Client: The target is the BON domain of the outer membrane lipoprotein DolP from Haemophilus influenzae.

Target sequence: KDSWLTTQVKSKMFVDGRVKATDVKVISENGEVFLLGNVTQSQANAAADIASKISGVKKVIKVFKYLD

Starting minibinder sequence: SVAQDIAAFAQVVKDFHRDAQKVIKKGLSANKTRSLMVGIFETAIAGLIKIMEKNPGEDKLRDLAKKFLKIADPVIDYVEGLN

Predicted starting complex, target first:
């Protein structure tokens, strides 16, 4: 479990605003960030982009259900 | 020192909590609340990142980051629910 990666992903999604942080479940473990939720492809791409740019993230796994 | 950095990290978390609560109590519009809260988050997370990068692997900082998240989650919920 990596509470620091989770904190950064959620905070940066909130600051960015292209996707609601509350619409995305963030699970971080061993440098891998799993992103879950019901979002559009554009929102999913924004969330993944944000997570991928955080220091210490080795892999971003998108587990979204796309609304569009 | 590590001890000074831990204290600074804890202070960033305390300042974030205080400032976020002040904004909530003001009862401002959704757009204004979001704008102010974005700034509060930017300041906090920049400070926390700087300290964490100086002290990789420090368990006390990871514990404080968990505390920050527990405070931040209800703030995010509140702001994103105003619309």
């Amino acid at each position: 479990k990596d509470s620091w990666l989770t904190t950064q992903v959620k905070s940066k999604m909130f600051v960015d605003g292209r996707v609601k942080a509350t619409d995305v479940k963030v699970i971080s473990e061993n440098g891998e960030v799993f992103l879950l939720g019901n979002v559009t492809q554009s929102q999913a791409n924004a969330a993944a982009d944000i997570a991928s740019k955080i220091s210490g993230v080795k892999k971003v796994i998108k587990v979204f259900k796309y609304l569009d | 020192s590590v001890a000074q950095d831990i204290a600074a990290f804890a202070q960033v978390v305390k300042d974030f909590h205080r400032d976020a609560q002040k904004v909530i109590k003001k009862g401002l519009s959704a757009n204004k609340t979001r704008s102010l809260m974005v700034g509060i988050f930017e300041t906090a997370i920049a400070g926390l990142i700087k300290i964490m990068e100086k002290n990789p692997g420090e368990d006390k900082l990871r514990d404080l980051a968990k505390k920050f998240l527990k405070i931040a989650d209800p703030v995010i919920d509140y702001v994103e629910g105003l619309n």

Consultant: Every structure described here, and every gain, loss or unchanged outcome, is a computed estimate rather than a measurement.

Client: The first step makes F41T in the binder's helix 2 and E80M in helix 3. How does it fare?

Consultant: It is far inferior by the score, so the start remains the incumbent. Originally, F41 rests against target S11 and F14, while E80 hydrogen-bonds with target K20, A21 and T22. The variant cannot be placed reliably, and either substitution could be responsible.

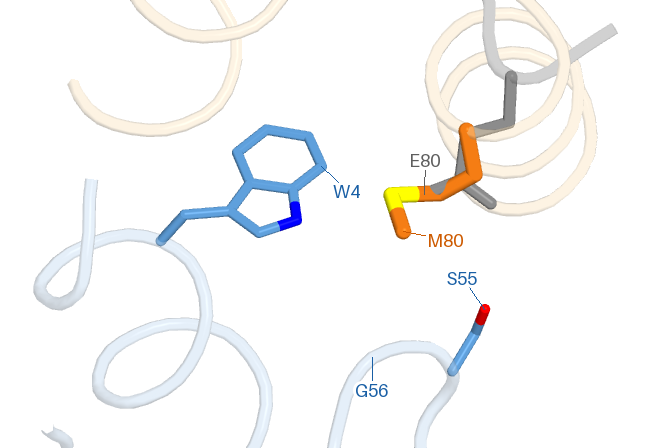
E80M with target W4, S55 and G56, the old binder overlaid on the new pose; the old side chain is gray, the new orange and target residues blue. These views use one predicted model apiece and draw its polar contacts as dashes; only those that persist from model to model count as bonds in the text.

Client: What about I49E, in helix 2?

Consultant: By the score it is far inferior, and is dropped. I49 lies against target W4, so a charge may spoil a hydrophobic contact in this setting, but the new pose is too uncertain to tell.

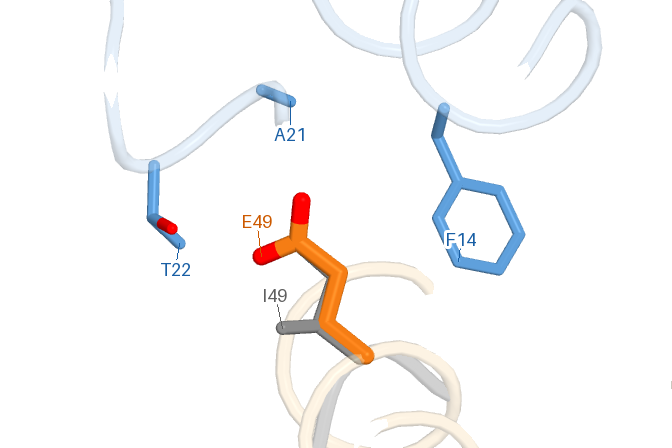
I49E with target F14, A21 and T22, the old binder overlaid on the new pose.

Client: And I45L and I49E in helix 2, with K66D and D77E in helix 3?

Consultant: This combination is far superior by the score and becomes the incumbent. E49 touches target W4 and forms a salt bridge with K12. L45 keeps target S11 but gives up W4 and Q8. D66 hydrogen-bonds to target S3 and E77 rests on T22, residues their predecessors only grazed. Binder R34 also gains a hydrogen bond to the target's V15 backbone. No substitution earns the credit alone, and I49E's effect evidently depends on its company.

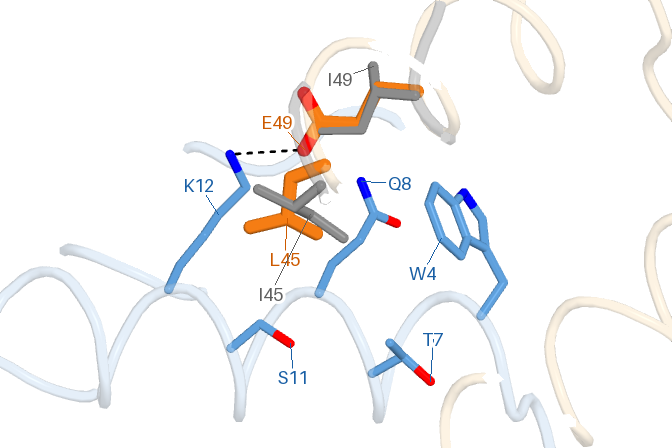
I49E and I45L with target W4, T7, Q8, S11 and K12.

Client: What does the reversal E77D do?

Consultant: The score is about level, and E77 stays. The shorter aspartate hardly reaches target T22, suggesting that this contact contributes little.

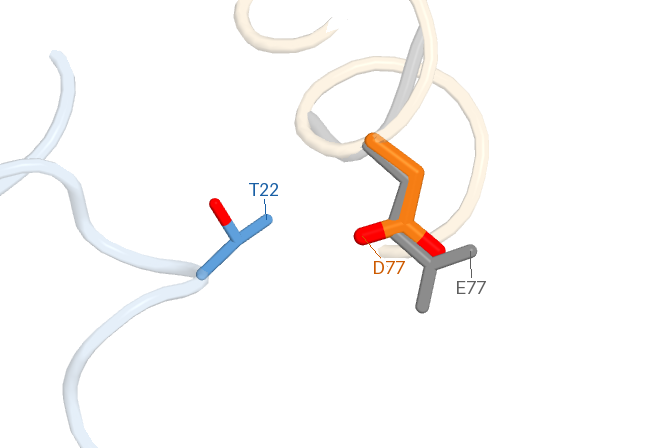
E77D with target T22.

Client: How about E49K?

Consultant: That is far inferior to the incumbent by the score. Lysine still touches target W4, but the salt bridge to K12 disappears, as do binder R34's bond to target V15 and binder L69's contact with T7. Placing a positive charge near K12 probably turns attraction into repulsion.

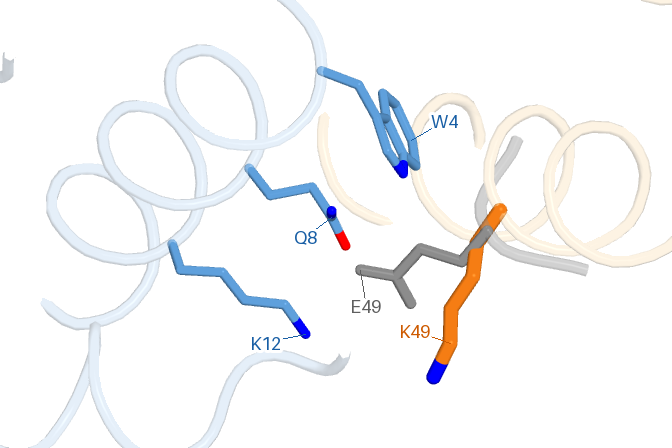
E49K with target W4, Q8 and K12.

Client: What happens with M37D, in helix 2?

Consultant: It comes out inferior by the score. Both side chains touch target F14, but a short, charged aspartate is probably a poorer partner for an aromatic ring than methionine. Nearby contacts shift too, with binder R34 meeting F14 and losing its bond to target V15.

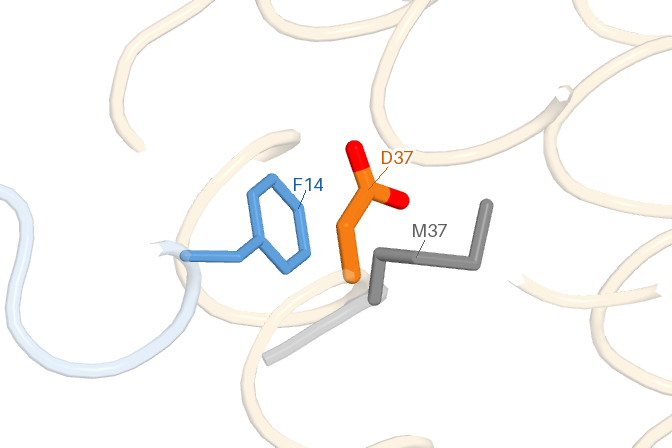
M37D with target F14.

Client: Suppose a step combines V12I in helix 1, M37I in helix 2, and L69N and K70D in helix 3?

Consultant: It roughly ties by the score, so the incumbent stands. Binder positions 12 and 70 have no steady target contact before or after. I37 keeps a hydrophobic contact with target F14. Where L69 touches target T6 and T7, N69 leaves T6 and hydrogen-bonds to T7. Individual effects could be small or could cancel.

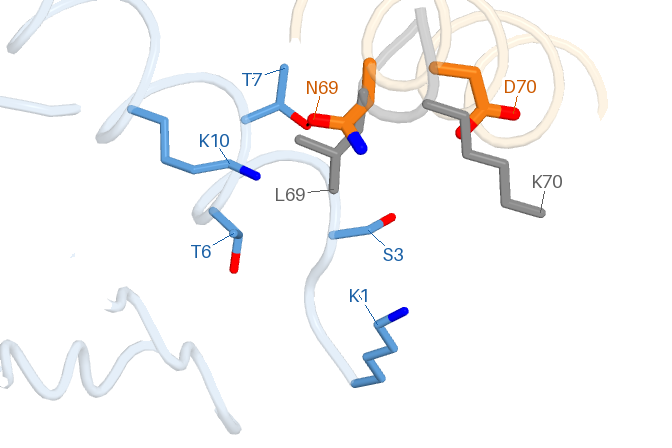
L69N and K70D with target K1, S3, T6, T7 and K10.

Client: And R34M in helix 2, together with D66H?

Consultant: The pair is far inferior by the score. In the incumbent, R34 hydrogen-bonds to the target backbone at F14 and V15, and D66 to target S3. Methionine's side chain cannot donate such bonds, but with no dependable pose and both positions changed, the cause stays open.

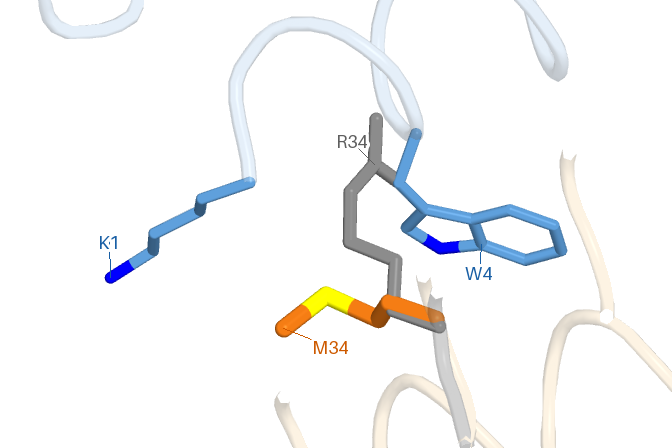
R34M with target K1 and W4, the old binder overlaid on the new pose.

Client: What of A7K in helix 1, R34Y and E42K in helix 2, and L69N?

Consultant: Far inferior by the score. Beforehand, A7 has no steady target contact, R34 and E42 both engage target V15, and L69 lies against T6 and T7. The variant's placement is unreliable, so its contacts cannot explain the decline.

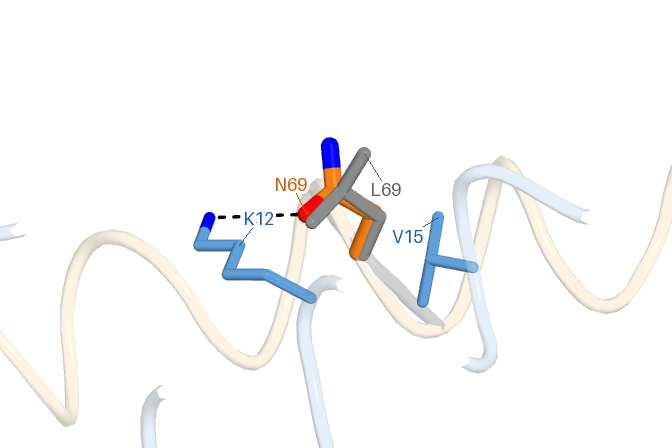
L69N with target K12 and V15, the old binder overlaid on the new pose.

Client: What does L69N do alone?

Consultant: It leaves the score essentially unchanged and is not kept. The amide hydrogen-bonds to target T7, perhaps offsetting leucine's lost contact with T6. Binder F41 reaches target V15 and binder E49 bonds to Q8, while R34 loses its V15 bond. L69N alone therefore seems unlikely to explain the previous step.

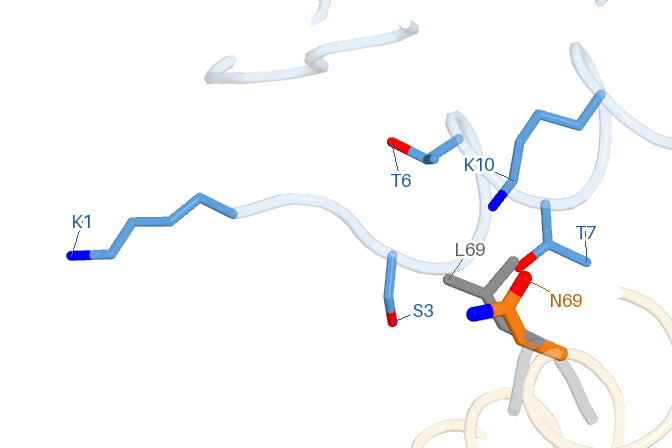
L69N with target K1, S3, T6, T7 and K10.

Client: And L69N with N83D, at the binder's C-terminal end?

Consultant: This is on a par with the incumbent by the score, and neither is retained. N69 hydrogen-bonds to target T7 and K10, and D83 forms a salt bridge with target K20, which N83 only brushes. Binder R34 again loses its V15 bond. Added polar contacts may barely repay the cost of shedding water.

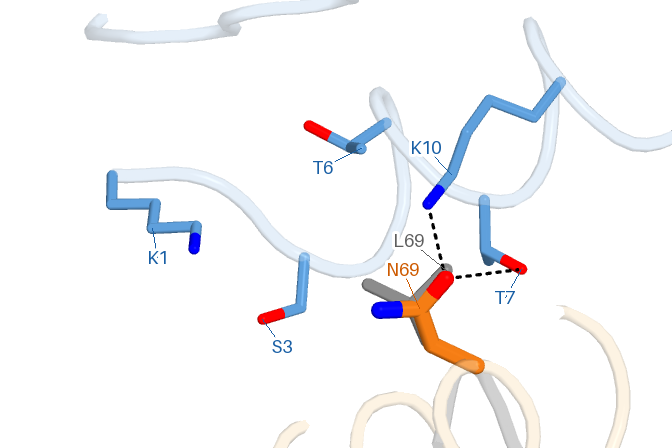
L69N with target K1, S3, T6, T7 and K10.

Client: How does D66E compare?

Consultant: The score hardly moves, so D66 stays. The longer glutamate loses the hydrogen bond to target S3, while binder R62 and A65 gain backbone hydrogen bonds to target S3 and T7. D66's bond appears replaceable.

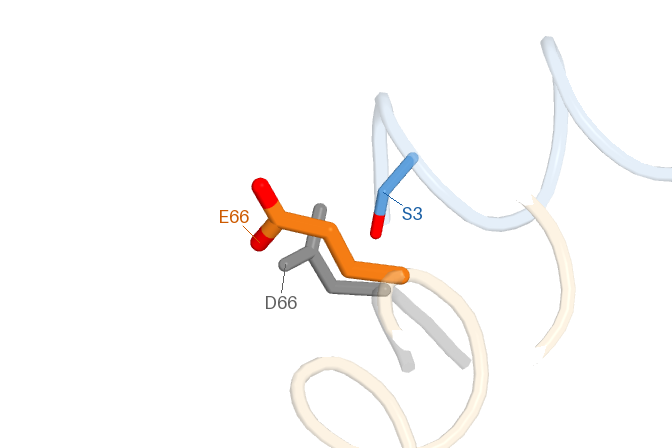
D66E with target S3.

Client: Next come F68R and E80Q, both in helix 3.

Consultant: By the score, they are far inferior. F68R puts a charge where a ring meets target T7, and E80Q removes the charge from the side chain bonding to target A21 and T22. Either could hurt, and there is no trustworthy pose to distinguish them.

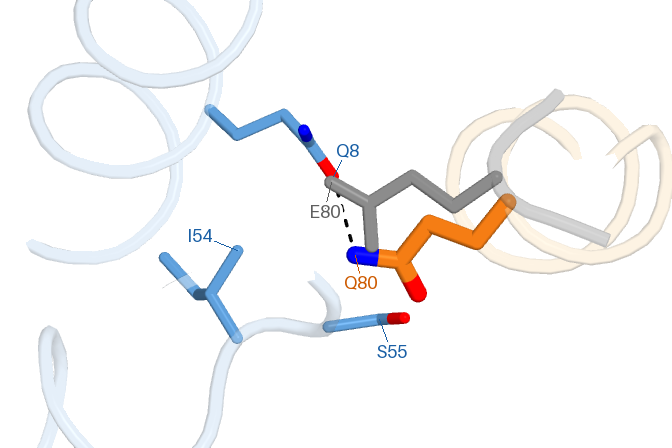
E80Q with target Q8, I54 and S55, the old binder overlaid on the new pose.

Client: What about R34Y with E49W?

Consultant: This variant is inferior by the score. Y34 preserves the hydrogen bonds to the target's F14 and V15 backbone and also leans on F14. W49 touches target W4 but cannot form the salt bridge with K12. That loss would fit the E49K result, although this step does not isolate it.

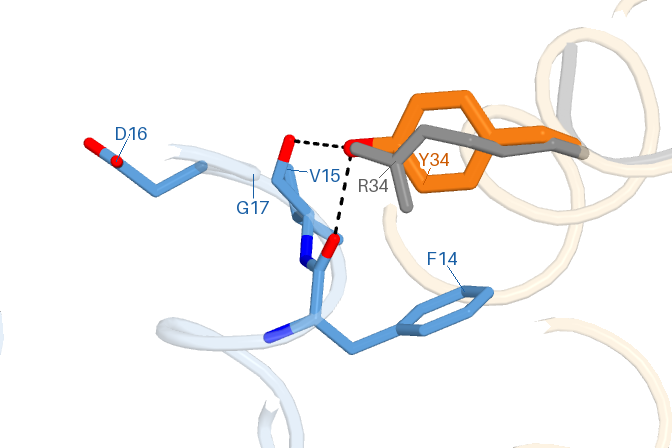
R34Y with target F14, V15, D16 and G17.

Client: And D19S in helix 1, E42K and L48H in helix 2, plus L69N?

Consultant: Together they are inferior by the score. Binder position 19 still lacks a steady target contact, K42 still touches target V15, and N69 bonds to T7. H48 replaces leucine against target W4, where a more polar side chain may fit less well, but the charge reversal at 42 could also matter.

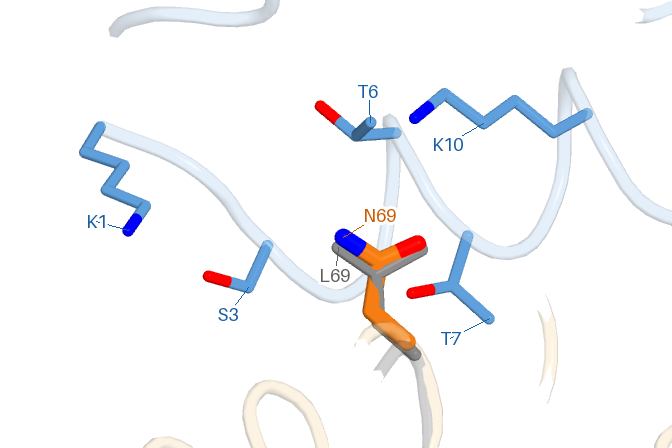
L69N with target K1, S3, T6, T7 and K10.

Client: What does L48M give?

Consultant: A design superior by the score, and the new incumbent. Methionine touches target W4 as leucine does, and its flexible hydrophobic chain may follow the ring more closely. Binder R62 and A65 gain backbone hydrogen bonds to target S3 and T7, while D66's bond to S3 and L69's contact with T7 disappear, so the benefit may involve a small resettling.

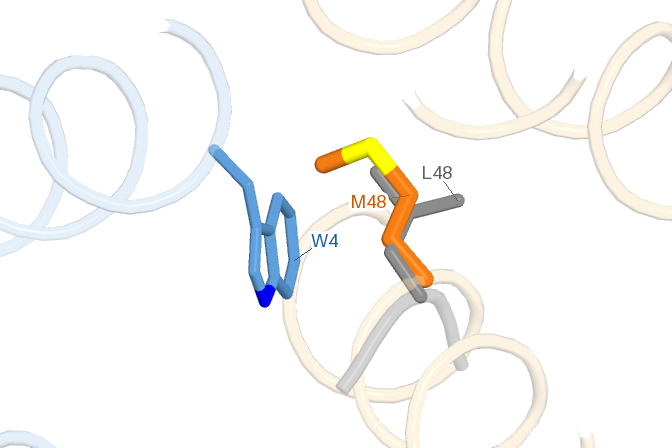
L48M with target W4.

Client: From there, how do R62E and L69N in helix 3 fare?

Consultant: They are superior by the score, and both carry forward. R62's backbone hydrogen bond to target S3 gives way to bonds from E62 to the backbone of S3 and W4. An acid plausibly suits the exposed amides at the start of that target helix. N69 exchanges leucine's contact with target T6 for hydrogen bonds to T7 and the S3 backbone. L69N's earlier neutrality points toward R62E or cooperation between them, but R62E is never tried alone.

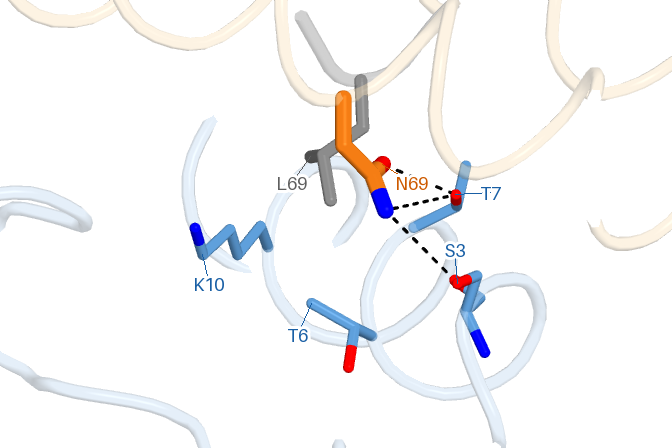
L69N with target S3, T6, T7 and K10.

Client: What about G47A, in helix 2?

Consultant: It is about equal by the score, and G47 remains. Neither residue steadily touches the target. Binder L45 gains contacts with target W4 and K12, without evident benefit.

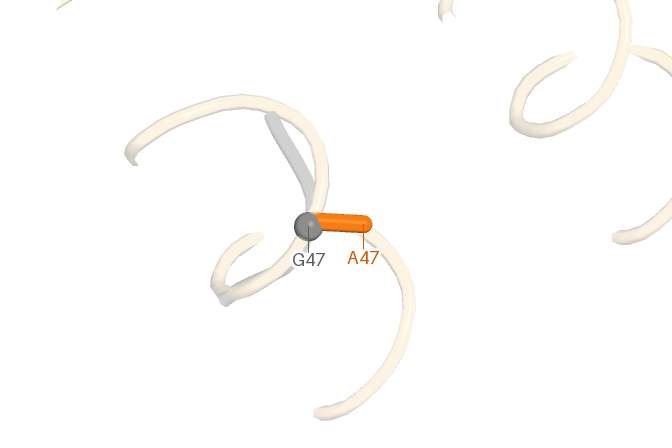
G47A, with no target residue close enough to be drawn.

Client: And E42V with E80W?

Consultant: That step is far inferior by the score. V42 maintains contact with target V15. W80 lies against target F14, K20 and T22 but loses all of glutamate's hydrogen bonds, and binder R34 loses its bonds to the target backbone too. Bulk probably cannot replace this polar network, though E42V may share the blame.

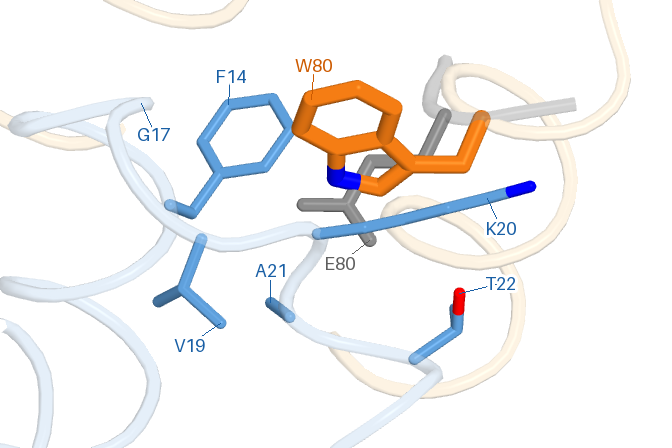
E80W with target F14, G17, V19, K20, A21 and T22.

Client: Which design is best overall?

Consultant: The incumbent carrying I45L, L48M, I49E, R62E, K66D, L69N and D77E. It is far superior to the start by the score, and its interface is predicted with confidence.

Final sequence: SVAQDIAAFAQVVKDFHRDAQKVIKKGLSANKTRSLMVGIFETALAGMEKIMEKNPGEDKLEDLADKFNKIADPVIEYVEGLN

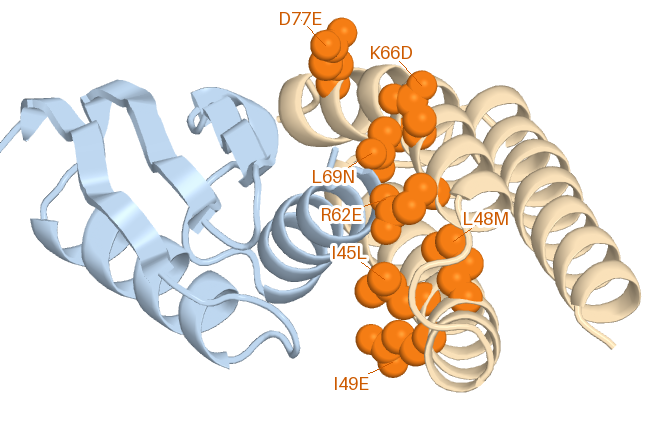
The whole final complex, with the target pale blue, the binder pale orange and side chains that differ from the start as orange spheres.

Client: What does this target want from a binder?

Consultant: The predictions favor hydrophobic cover from helices 2 and 3, bordered by well-placed polar groups. Binder M48, M52 and A65 surround target W4, while M37, F41, I76 and V79 meet target F14, and V38 meets V15. Several of these are never varied, so their support is structural only.

Among polar groups, the favored design has binder E49 paired with target K12, E62 and N69 bonding around target S3 to T7, R34 bonding to the F14 and V15 backbone, and E80 engaging target K20 to T22. Either acid serves at binder positions 66 and 77.

The predictions argue against aspartate at 37, lysine at 49, and introducing E49 alone into the starting design. Every variant replacing R34, F41, F68 or E80 is also inferior by the score, though always alongside other substitutions, so keeping those binder residues is the cautious choice.